User: The target is a cupin domain protein from Alistipes: MSRNPLRELRGDPGGESGGVVSADSREARTGSTTIVDTSESWDGTALPSYPAGTPRITILRITIAPGERLAMHRHPVINAGVVLQGELTVVAENGLSKTFSAGSGIVELVNTFHYGENQGTVPVDLVMFYAGGADLPLSVKR

The starting nanobody, numbered sequentially along its chain, is: QVQLQESGGGLVQAGGSLRLSCAASGSLSEYETVGWYRQAPGKQREFVAISFGRSIKYAGSVKGRFTISRDNAKNTVYLQMNSLEPEDTAVYYCNVDLVVIEYWGQGTQVTVSA

Structure prediction before any mutation:
Amino acid sequence: MSRNPLRELRGDPGGESGGVVSADSREARTGSTTIVDTSESWDGTALPSYPAGTPRITILRITIAPGERLAMHRHPVINAGVVLQGELTVVAENGLSKTFSAGSGIVELVNTFHYGENQGTVPVDLVMFYAGGADLPLSVKR
Amino acid sequence: QVQLQESGGGLVQAGGSLRLSCAASGSLSEYETVGWYRQAPGKQREFVAISFGRSIKYAGSVKGRFTISRDNAKNTVYLQMNSLEPEDTAVYYCNVDLVVIEYWGQGTQVTVSA
């Protein structure tokens, strides 16, 4: 959707002096776009139900250095996120893989072993949301 | 980065007990999961016990016999192993985890003789 303008500095509305005022993005419009909307993990597997009981939300900001491969693990909980920078490659234990670029949403595998890898030359930066419960860890290592 | 050092392994007869310790060089409280895994010869490493928040989870094969605990002030995690069986023979590894950040100790051998 859409919206509209500027607001501004006040003491002297005379505008800008000799310096560049800013690389400000105040002209952004109110709206939304879908990044991900699914009931499946990225491999096409149906997601499980949300856990019963008291929910526990965890959000992690994650950085993965160039060339780094993370250890094989599985998530007992639904987790999803957005890549902010770089390209993340995720490889499931059966060999299936997918690469996610900046701006892409990830709905990660649940209870299936996989690893993430940064095959690129810039850091991968992402935010991951975990929809858990009090008695579920975020990950279990192989 | 944290470094982990296990101790307390050794040879014990079936039915006996051992207590493993894992000393961390930094704070355990910054990790989501702290726990123990084990690897028997020729097998993949397997989960044994993990502590996360106020919760603890055990592998079915050790439940009721093993107890994990930790002392955050001493940055140490423990595994009390009772009623040991020859099938518990393995190298036991301490692990800390915050999903993408994980560190492992070098392992301590536990051998249970019949």
């Amino acid at each position: 959707m859409s919206r509209n303008p500027l607001r501004e500095l006040r003491g002297d509305p005379g505008g800008e002096s000799g310096g560049v005022v800013s690389a400000d993005s105040r002209e952004a419009r109110t709206g939304s776009t879908t990044i991900v909307d699914t009931s499946e993990s990225w491999d096409g597997t149906a997601l499980p139900s949300y856990p019963a009981g008291t929910p526990r939300i965890t959000i992690l900001r994650i950085t993965i250095a160039p060339g780094e491969r993370l250890a094989m693990h599985r998530h007992p909980v639904i987790n999803a996120g957005v890549v902010l920078q770089g390209e993340l490659t995720v490889v499931a234990e059966n060999g299936l893989s997918k690469t996610f670029s900046a701006g892409s949403g990830i709905v990660e595998l649940v209870n299936t072993f996989h690893y993430g890898e940064n095959q690129g030359t810039v850091p991968v930066d992402l935010v991951m949301f975990y929809a858990g419960g009090a008695d579920l860890p975020l990950s279990v290592k192989r | 980065q944290v470094q982990l050092q296990e101790s307390g392994g050794g040879l014990v007869q079936a039915g006996g007990s051992l207590r493993l310790s894992c000393a961390a060089s930094g704070s355990l409280s910054e990790y989501e999961t702290v726990g123990w895994y084990r690897q028997a010869p020729g097998k993949q490493r397997e989960f044994v016990a993990i502590s996360f928040g106020r919760s603890i989870k055990y592998a079915g094969s050790v439940k009721g016999r093993f107890t994990i605990s930790r002392d955050n002030a001493k940055n140490t995690v423990y595994l009390q192993m009772n009623s040991l069986e020859p099938e518990d023979t393995a190298v036991y590894y301490c692990n800390v985890d915050l999903v993408v950040i994980e560190y492992w100790g070098q392992g301590t051998q536990v051998t249970v003789s019949a």

Every structure and outcome here comes from computational prediction, with nothing measured at the bench.

Would p.Glu32Val make a stronger or weaker candidate? The nanobody's Glu32, in CDR1, rests against target Pro137 and Leu138 and hydrogen-bonds to the Leu138 backbone.

Reply: Much weaker, the prediction suggests. No reliable binding arrangement emerges. Valine is shorter and its side chain cannot hydrogen-bond, so a polar anchor is probably lost. The starting design remains the reference, the best so far.

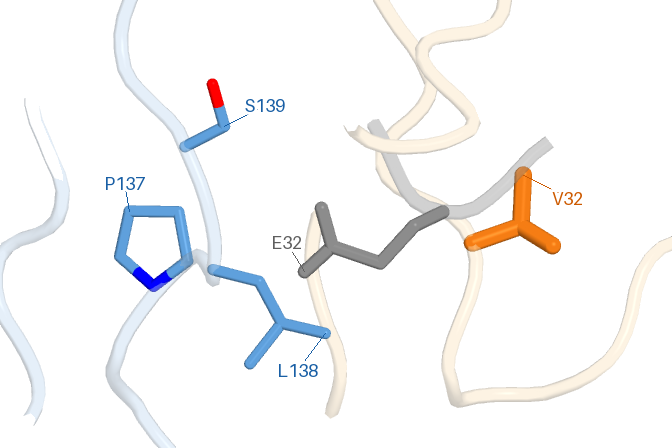
Position 32 in p.Glu32Val, with the old side chain gray, the new one orange and target Pro137, Leu138 and Ser139 blue. Here and below, any dashes link polar atoms that lie close in one sampled model; only those that persist from model to model count as bonds in the text.

User: Comment on whether p.Val100Ile favours or disfavours binding. Val100, in CDR3, touches target Ile62 and Leu70.

Reply: It is predicted to do neither, so the reference stays. Isoleucine meets the same residues, and this hydrophobic patch apparently accepts an extra carbon without rewarding it.

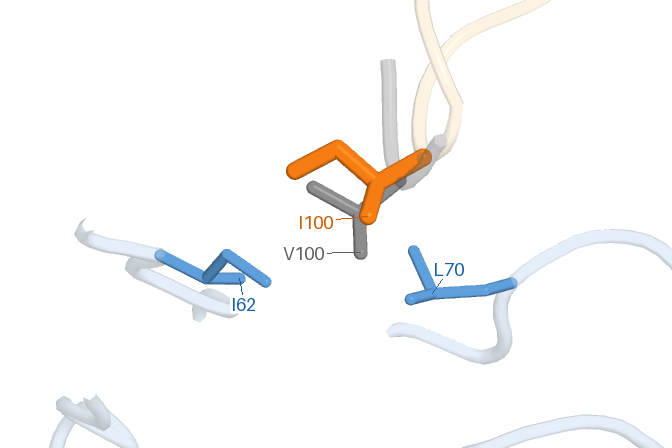
The p.Val100Ile replacement beside target Ile62 and Leu70.

User: What is the effect of p.Ile50Lys with p.Glu102Tyr? Ile50 in CDR2 contacts target Pro137, and Glu102 in CDR3 lies against target Lys141.

Reply: Negative, as modelled. Tyr102 keeps the Lys141 contact, but Lys50 finds no lasting partner, and framework Tyr37 and Arg45 lose their bonds to the target's tail. Lysine may be a poor match for the nonpolar proline ring, though either replacement could be responsible.

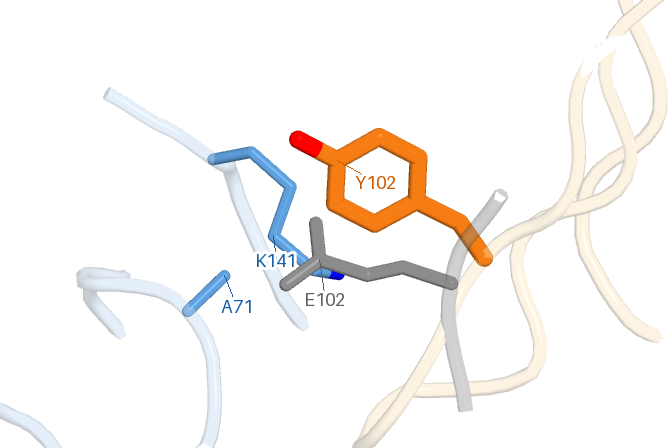
The p.Glu102Tyr replacement with target Ala71 and Lys141.

User: Does p.Phe52Met with p.Val99Ile help or hurt? Phe52 in CDR2 covers the target's Asp135, Leu136 and Pro137 loop. Val99 in CDR3 nestles among target Leu60, Tyr130 and Leu138, its backbone bonding to Lys141.

Reply: It hurts badly in the prediction, leaving the nanobody with no dependable placement. Losing the flat ring could loosen the loop contact, or isoleucine could crowd its site; the pair does not tell us which.

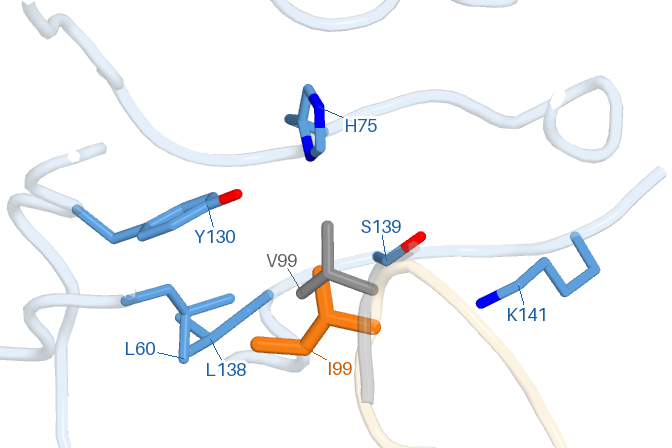
The p.Val99Ile replacement among target Leu60, Tyr130, Leu138 and neighbours.

User: Is p.Phe52Asp alone, at that same loop contact, a stronger or weaker candidate?

Reply: Far weaker, it seems, as no convincing complex is predicted. Aspartate removes a broad nonpolar face and would bring negative charge near target Asp135, both plausible costs.

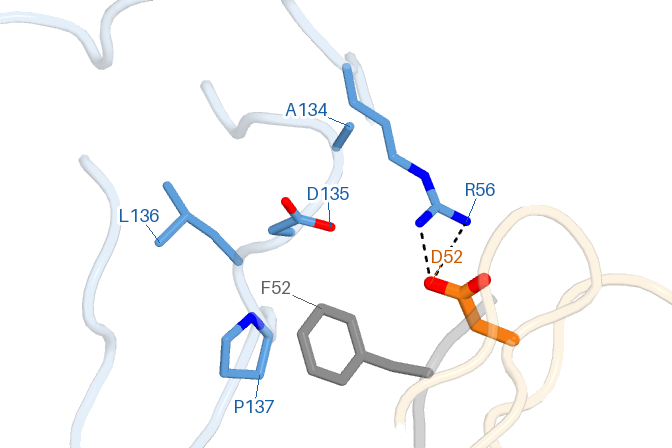
The p.Phe52Asp replacement near target Arg56 and the loop from Ala134 to Pro137.

User: Do p.Phe52Arg and p.Ser55Thr together favour binding? Alongside Phe52 in CDR2, Ser55 hydrogen-bonds to target Asp135 and the Ala134 backbone.

Reply: They disfavour predicted binding. The nanobody shifts, both new residues engage target Arg56 instead of the loop, and Glu32 lets go of target Leu138. Arg52 now sits close to a like charge, which may add to the cost of leaving the loop.

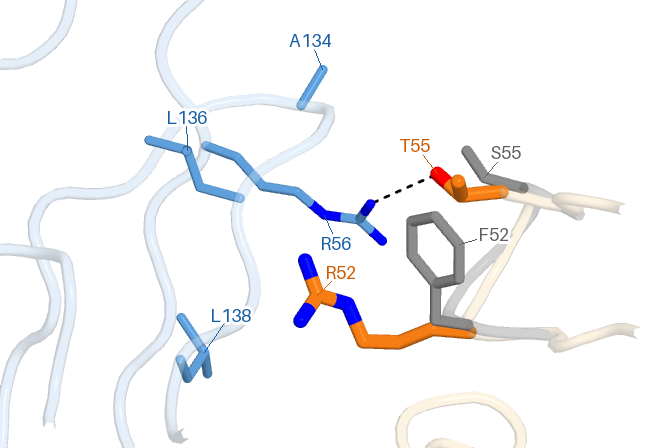
The p.Phe52Arg and p.Ser55Thr replacements near target Arg56, Ala134, Leu136 and Leu138, with the old binder laid onto the new pose.

User: What is the effect of p.Asp97Gly? Asp97 in CDR3 forms a salt bridge with target Lys141 and a hydrogen bond with Ser139.

Reply: Strongly negative, by prediction. The model cannot place the nanobody with any certainty. Glycine deletes the charge partner for Lys141 and may also make CDR3 too flexible.

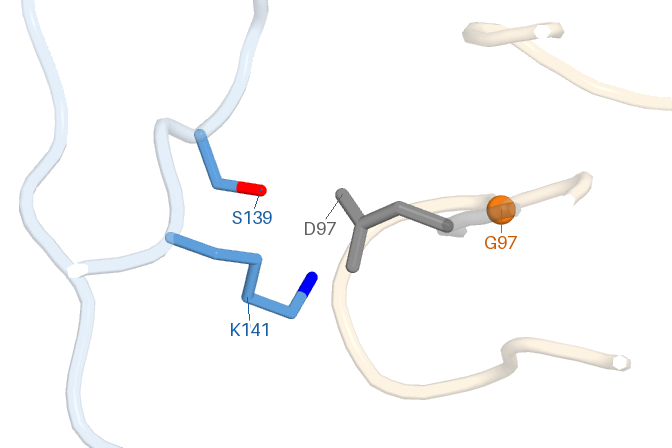
The p.Asp97Gly replacement with target Ser139 and Lys141.

User: Does p.Phe52Tyr with p.Val99Ala help or hurt? These change the ring over the target's Pro137 loop and the valine beside its Leu60, Tyr130 and Leu138.

Reply: It is predicted to hurt. Tyr52 retains only Pro137, Ala99 no longer reaches Leu60, and the nanobody's Ser55 loses its bond to target Ala134. Thinner packing at either site could outweigh the new bonds that CDR3 makes to target Lys141.

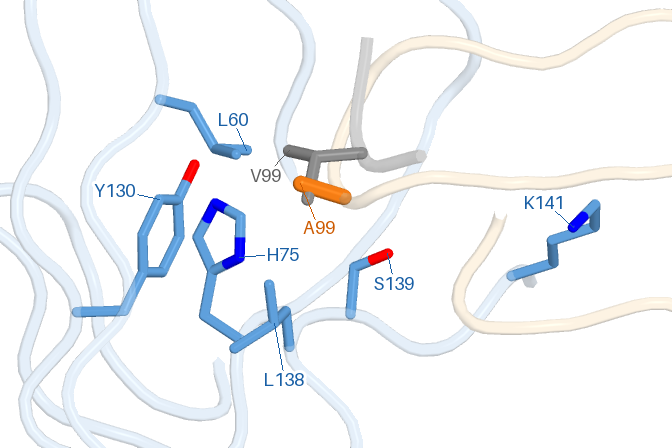
The p.Val99Ala replacement among target Leu60, Tyr130, Leu138 and neighbours.

User: Would p.Phe52Leu with p.Val99Ile, at those same sites, be stronger or weaker?

Reply: Much weaker, it appears, with no trustworthy docking predicted. Hydrophobicity alone seems insufficient, and shape probably matters. Since Ile99 is also present in the methionine design, leucine cannot be singled out.

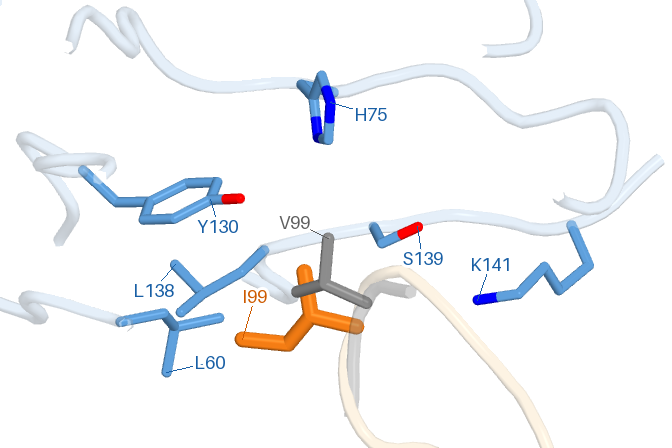
The p.Val99Ile replacement with target Leu60, His75, Tyr130 and neighbours.

User: Comment on p.Glu32Thr with p.Phe52Asp, which replaces the partners of target Leu138 and the adjoining loop.

Reply: It disfavours binding in the model, though less severely than p.Phe52Asp alone. The nanobody moves, Thr32 has no stable contact, and Asp52 forms a salt bridge with target Arg56. That pairing may partly compensate, but it also brings the nanobody's Arg54 near the like-charged Arg56.

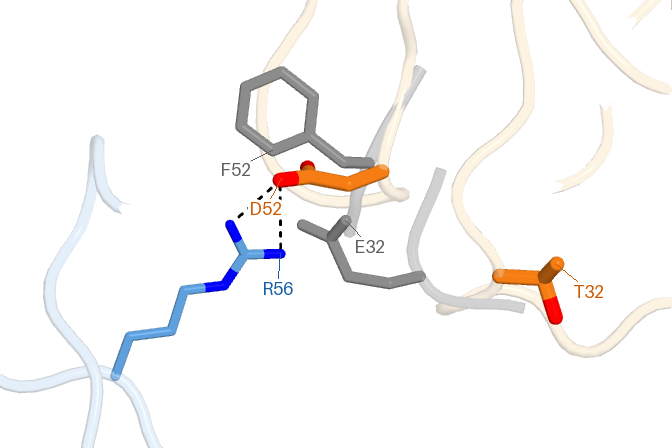
The p.Glu32Thr and p.Phe52Asp replacements with target Arg56, the old binder laid onto the new pose.

User: What about p.Glu32Ile with p.Glu102Val? The glutamates touch target Pro137 and Leu138, and target Lys141, respectively.

Reply: Negative, the prediction says. Val102 still meets Lys141, but Ile32 makes no consistent contact, and the nanobody's Ser55 rearranges its bonds to the target loop. Position 102 may contribute, yet valine, threonine and isoleucine at 32 all accompany losses, suggesting that glutamate's reach and polarity matter.

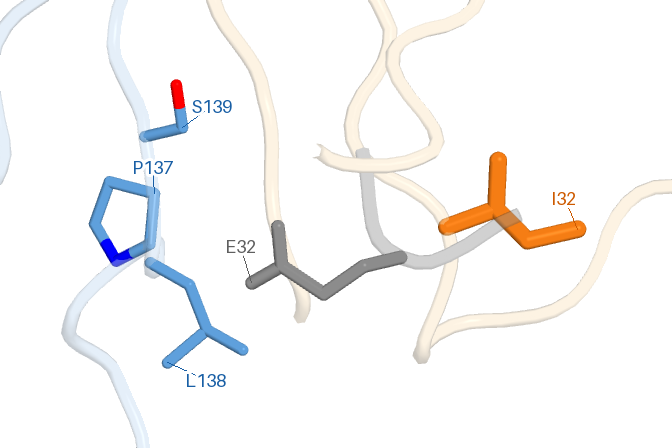
The p.Glu32Ile replacement beside target Pro137, Leu138 and Ser139.

User: Does p.Val100Leu help or hurt where valine touches target Ile62 and Leu70?

Reply: It hurts, as computed. Leucine keeps both partners, but bonding around target Lys141 reorganises: the nanobody's Asn95 and Glu102 gain bonds while Tyr37 and Arg45 lose theirs to the tail. Since isoleucine is tolerated, the site may prefer branching close to the backbone.

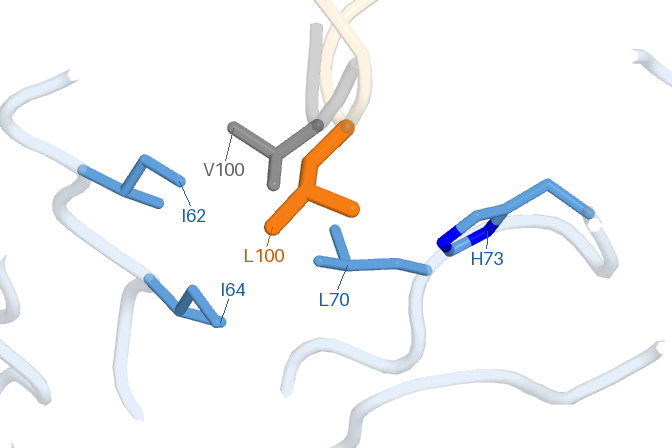
The p.Val100Leu replacement with target Ile62, Ile64, Leu70 and His73.

User: Is p.Lys57Asp a stronger or weaker candidate? Lys57 in CDR2 has no regular contact with the target.

Reply: Weaker, the model suggests. Asp57 makes no lasting contact either, yet the nanobody's Glu32 loses its hold on target Leu138. The contacts do not explain how the charge reversal causes this.

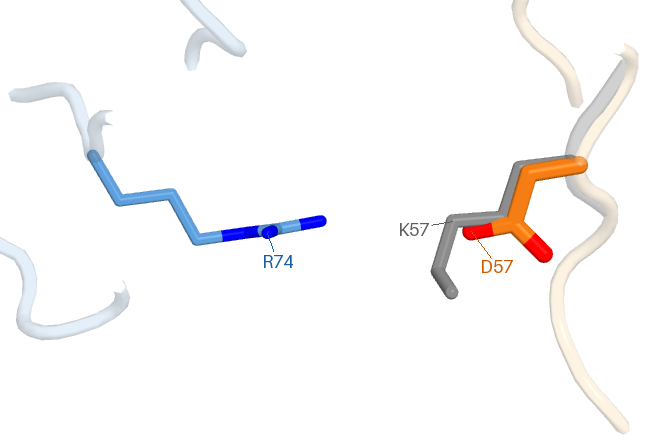
The p.Lys57Asp replacement and target Arg74, with the old binder laid onto the new pose.

User: Do p.Ile50Arg and p.Leu98Phe favour or disfavour binding? Ile50 touches target Pro137, and Leu98 in CDR3 touches target Leu60.

Reply: They disfavour it in the prediction. Phe98 keeps Leu60 and adds Leu138, but Arg50 only grazes target Val140 and Lys141, and Glu32 loses Leu138. The larger ring may displace Glu32, or position 50 may dislike positive charge, which would fit the lysine design too.

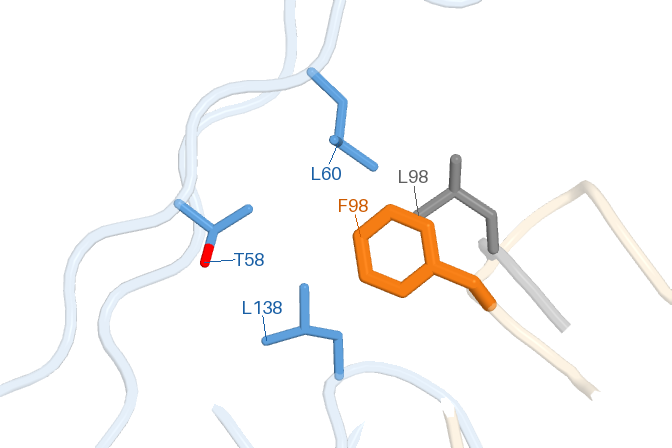
The p.Leu98Phe replacement with target Thr58, Leu60 and Leu138.

User: What is the effect of p.Glu102Asp, shortening the acid that lies against target Lys141?

Reply: Positive, as predicted, and this design becomes the reference. Asp102 keeps the same contact, while Asp97 loses its hydrogen bond to target Ser139. A shorter acid might settle more easily beside the lysine, but the contacts show no clear reason for the gain.

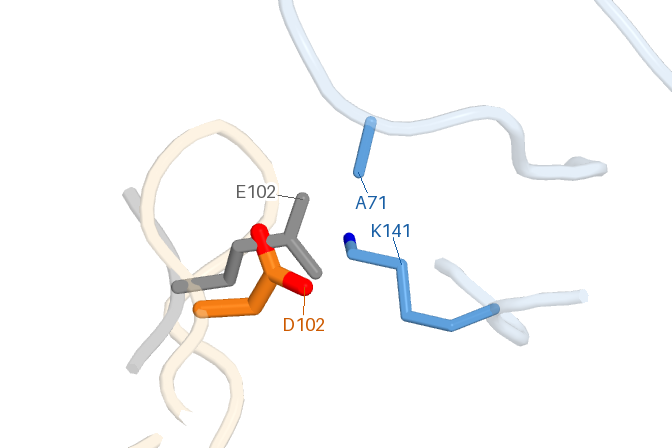
The p.Glu102Asp replacement with target Ala71 and Lys141.

User: On that reference, does p.Gly53Trp with p.Asp102Trp help or hurt? Gly53 in CDR2 has no persistent target contact, and Asp102 rests against target Lys141.

Reply: It is predicted to help, and both replacements enter the reference. Trp53 lies against target Arg56 and Ala134, while Trp102 spans Ala71, His73 and Lys141. The nanobody's Asn95 gains a hydrogen bond to Lys141, as Tyr37 and Arg45 lose their bonds to the tail. The broad rings probably cover unused surface, and tryptophan suits arginine and lysine neighbours, but neither replacement can take the credit alone.

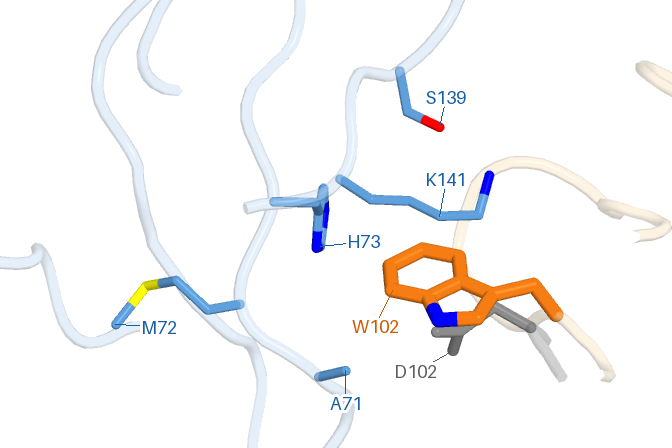
The p.Asp102Trp replacement with target Ala71, Met72, His73, Ser139 and Lys141.

User: Would adding p.Phe52Trp make it stronger or weaker? Phe52 still covers target Asp135, Leu136 and Pro137.

Reply: Weaker, according to the prediction, so Phe52 stays. Trp52 keeps those contacts and even adds a hydrogen bond to the Leu136 backbone, so the contacts leave the loss unexplained. The larger ring may simply fit less comfortably.

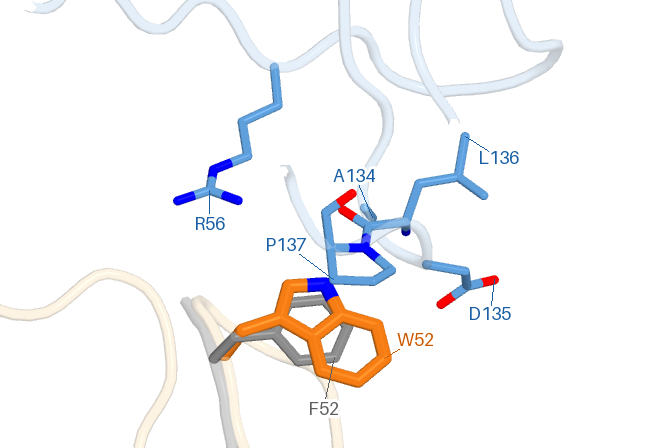
The p.Phe52Trp replacement near target Arg56 and the loop from Ala134 to Pro137.

User: Which design is best overall?

Reply: The one carrying p.Gly53Trp and p.Glu102Trp, the latter reached by way of aspartate. Its interface is confidently modelled, and its predicted binding is far better than that of the starting design.

Its sequence is: QVQLQESGGGLVQAGGSLRLSCAASGSLSEYETVGWYRQAPGKQREFVAISFWRSIKYAGSVKGRFTISRDNAKNTVYLQMNSLEPEDTAVYYCNVDLVVIWYWGQGTQVTVSA

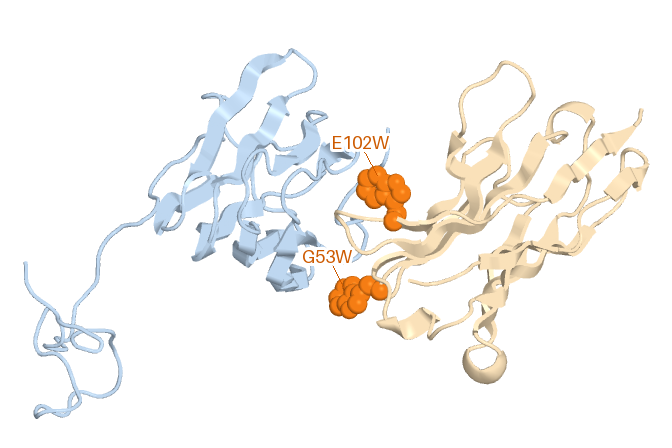
The whole final complex, with the target pale blue, the binder pale orange and side chains that differ from the start as orange spheres.

User: What does this target want from a binder?

Reply: The predictions favour a close fit along the target's stretch from Ala134 to Lys141. The nanobody's Phe52 covers the loop at Pro137, with Ser55 hydrogen-bonding beside it. Glu32 supplies a long acidic side chain, which in the best design touches target Leu138 and pairs with Arg56. Asp97 supplies the charge partner for target Lys141, which the nanobody's Asn95 and Trp104 also contact.

The target's hydrophobic surface appears to suit compact, branched residues: valine at 99 against Leu60, Tyr130 and Leu138, and valine or isoleucine at 100 against Ile62 and Leu70. Tryptophans at 53 and 102 are favoured as a pair, extending the interface to target Arg56, Ala71 and His73. The framework bonds from Tyr37 and Arg45 seem dispensable in that setting.

The predictions argue against replacing Phe52, removing the acid at 32 or 97, putting leucine at 100 or reversing the charge at 57. Positive charge at 50, phenylalanine at 98 and resizing Val99 also look unpromising, although each appears only in combination with another replacement.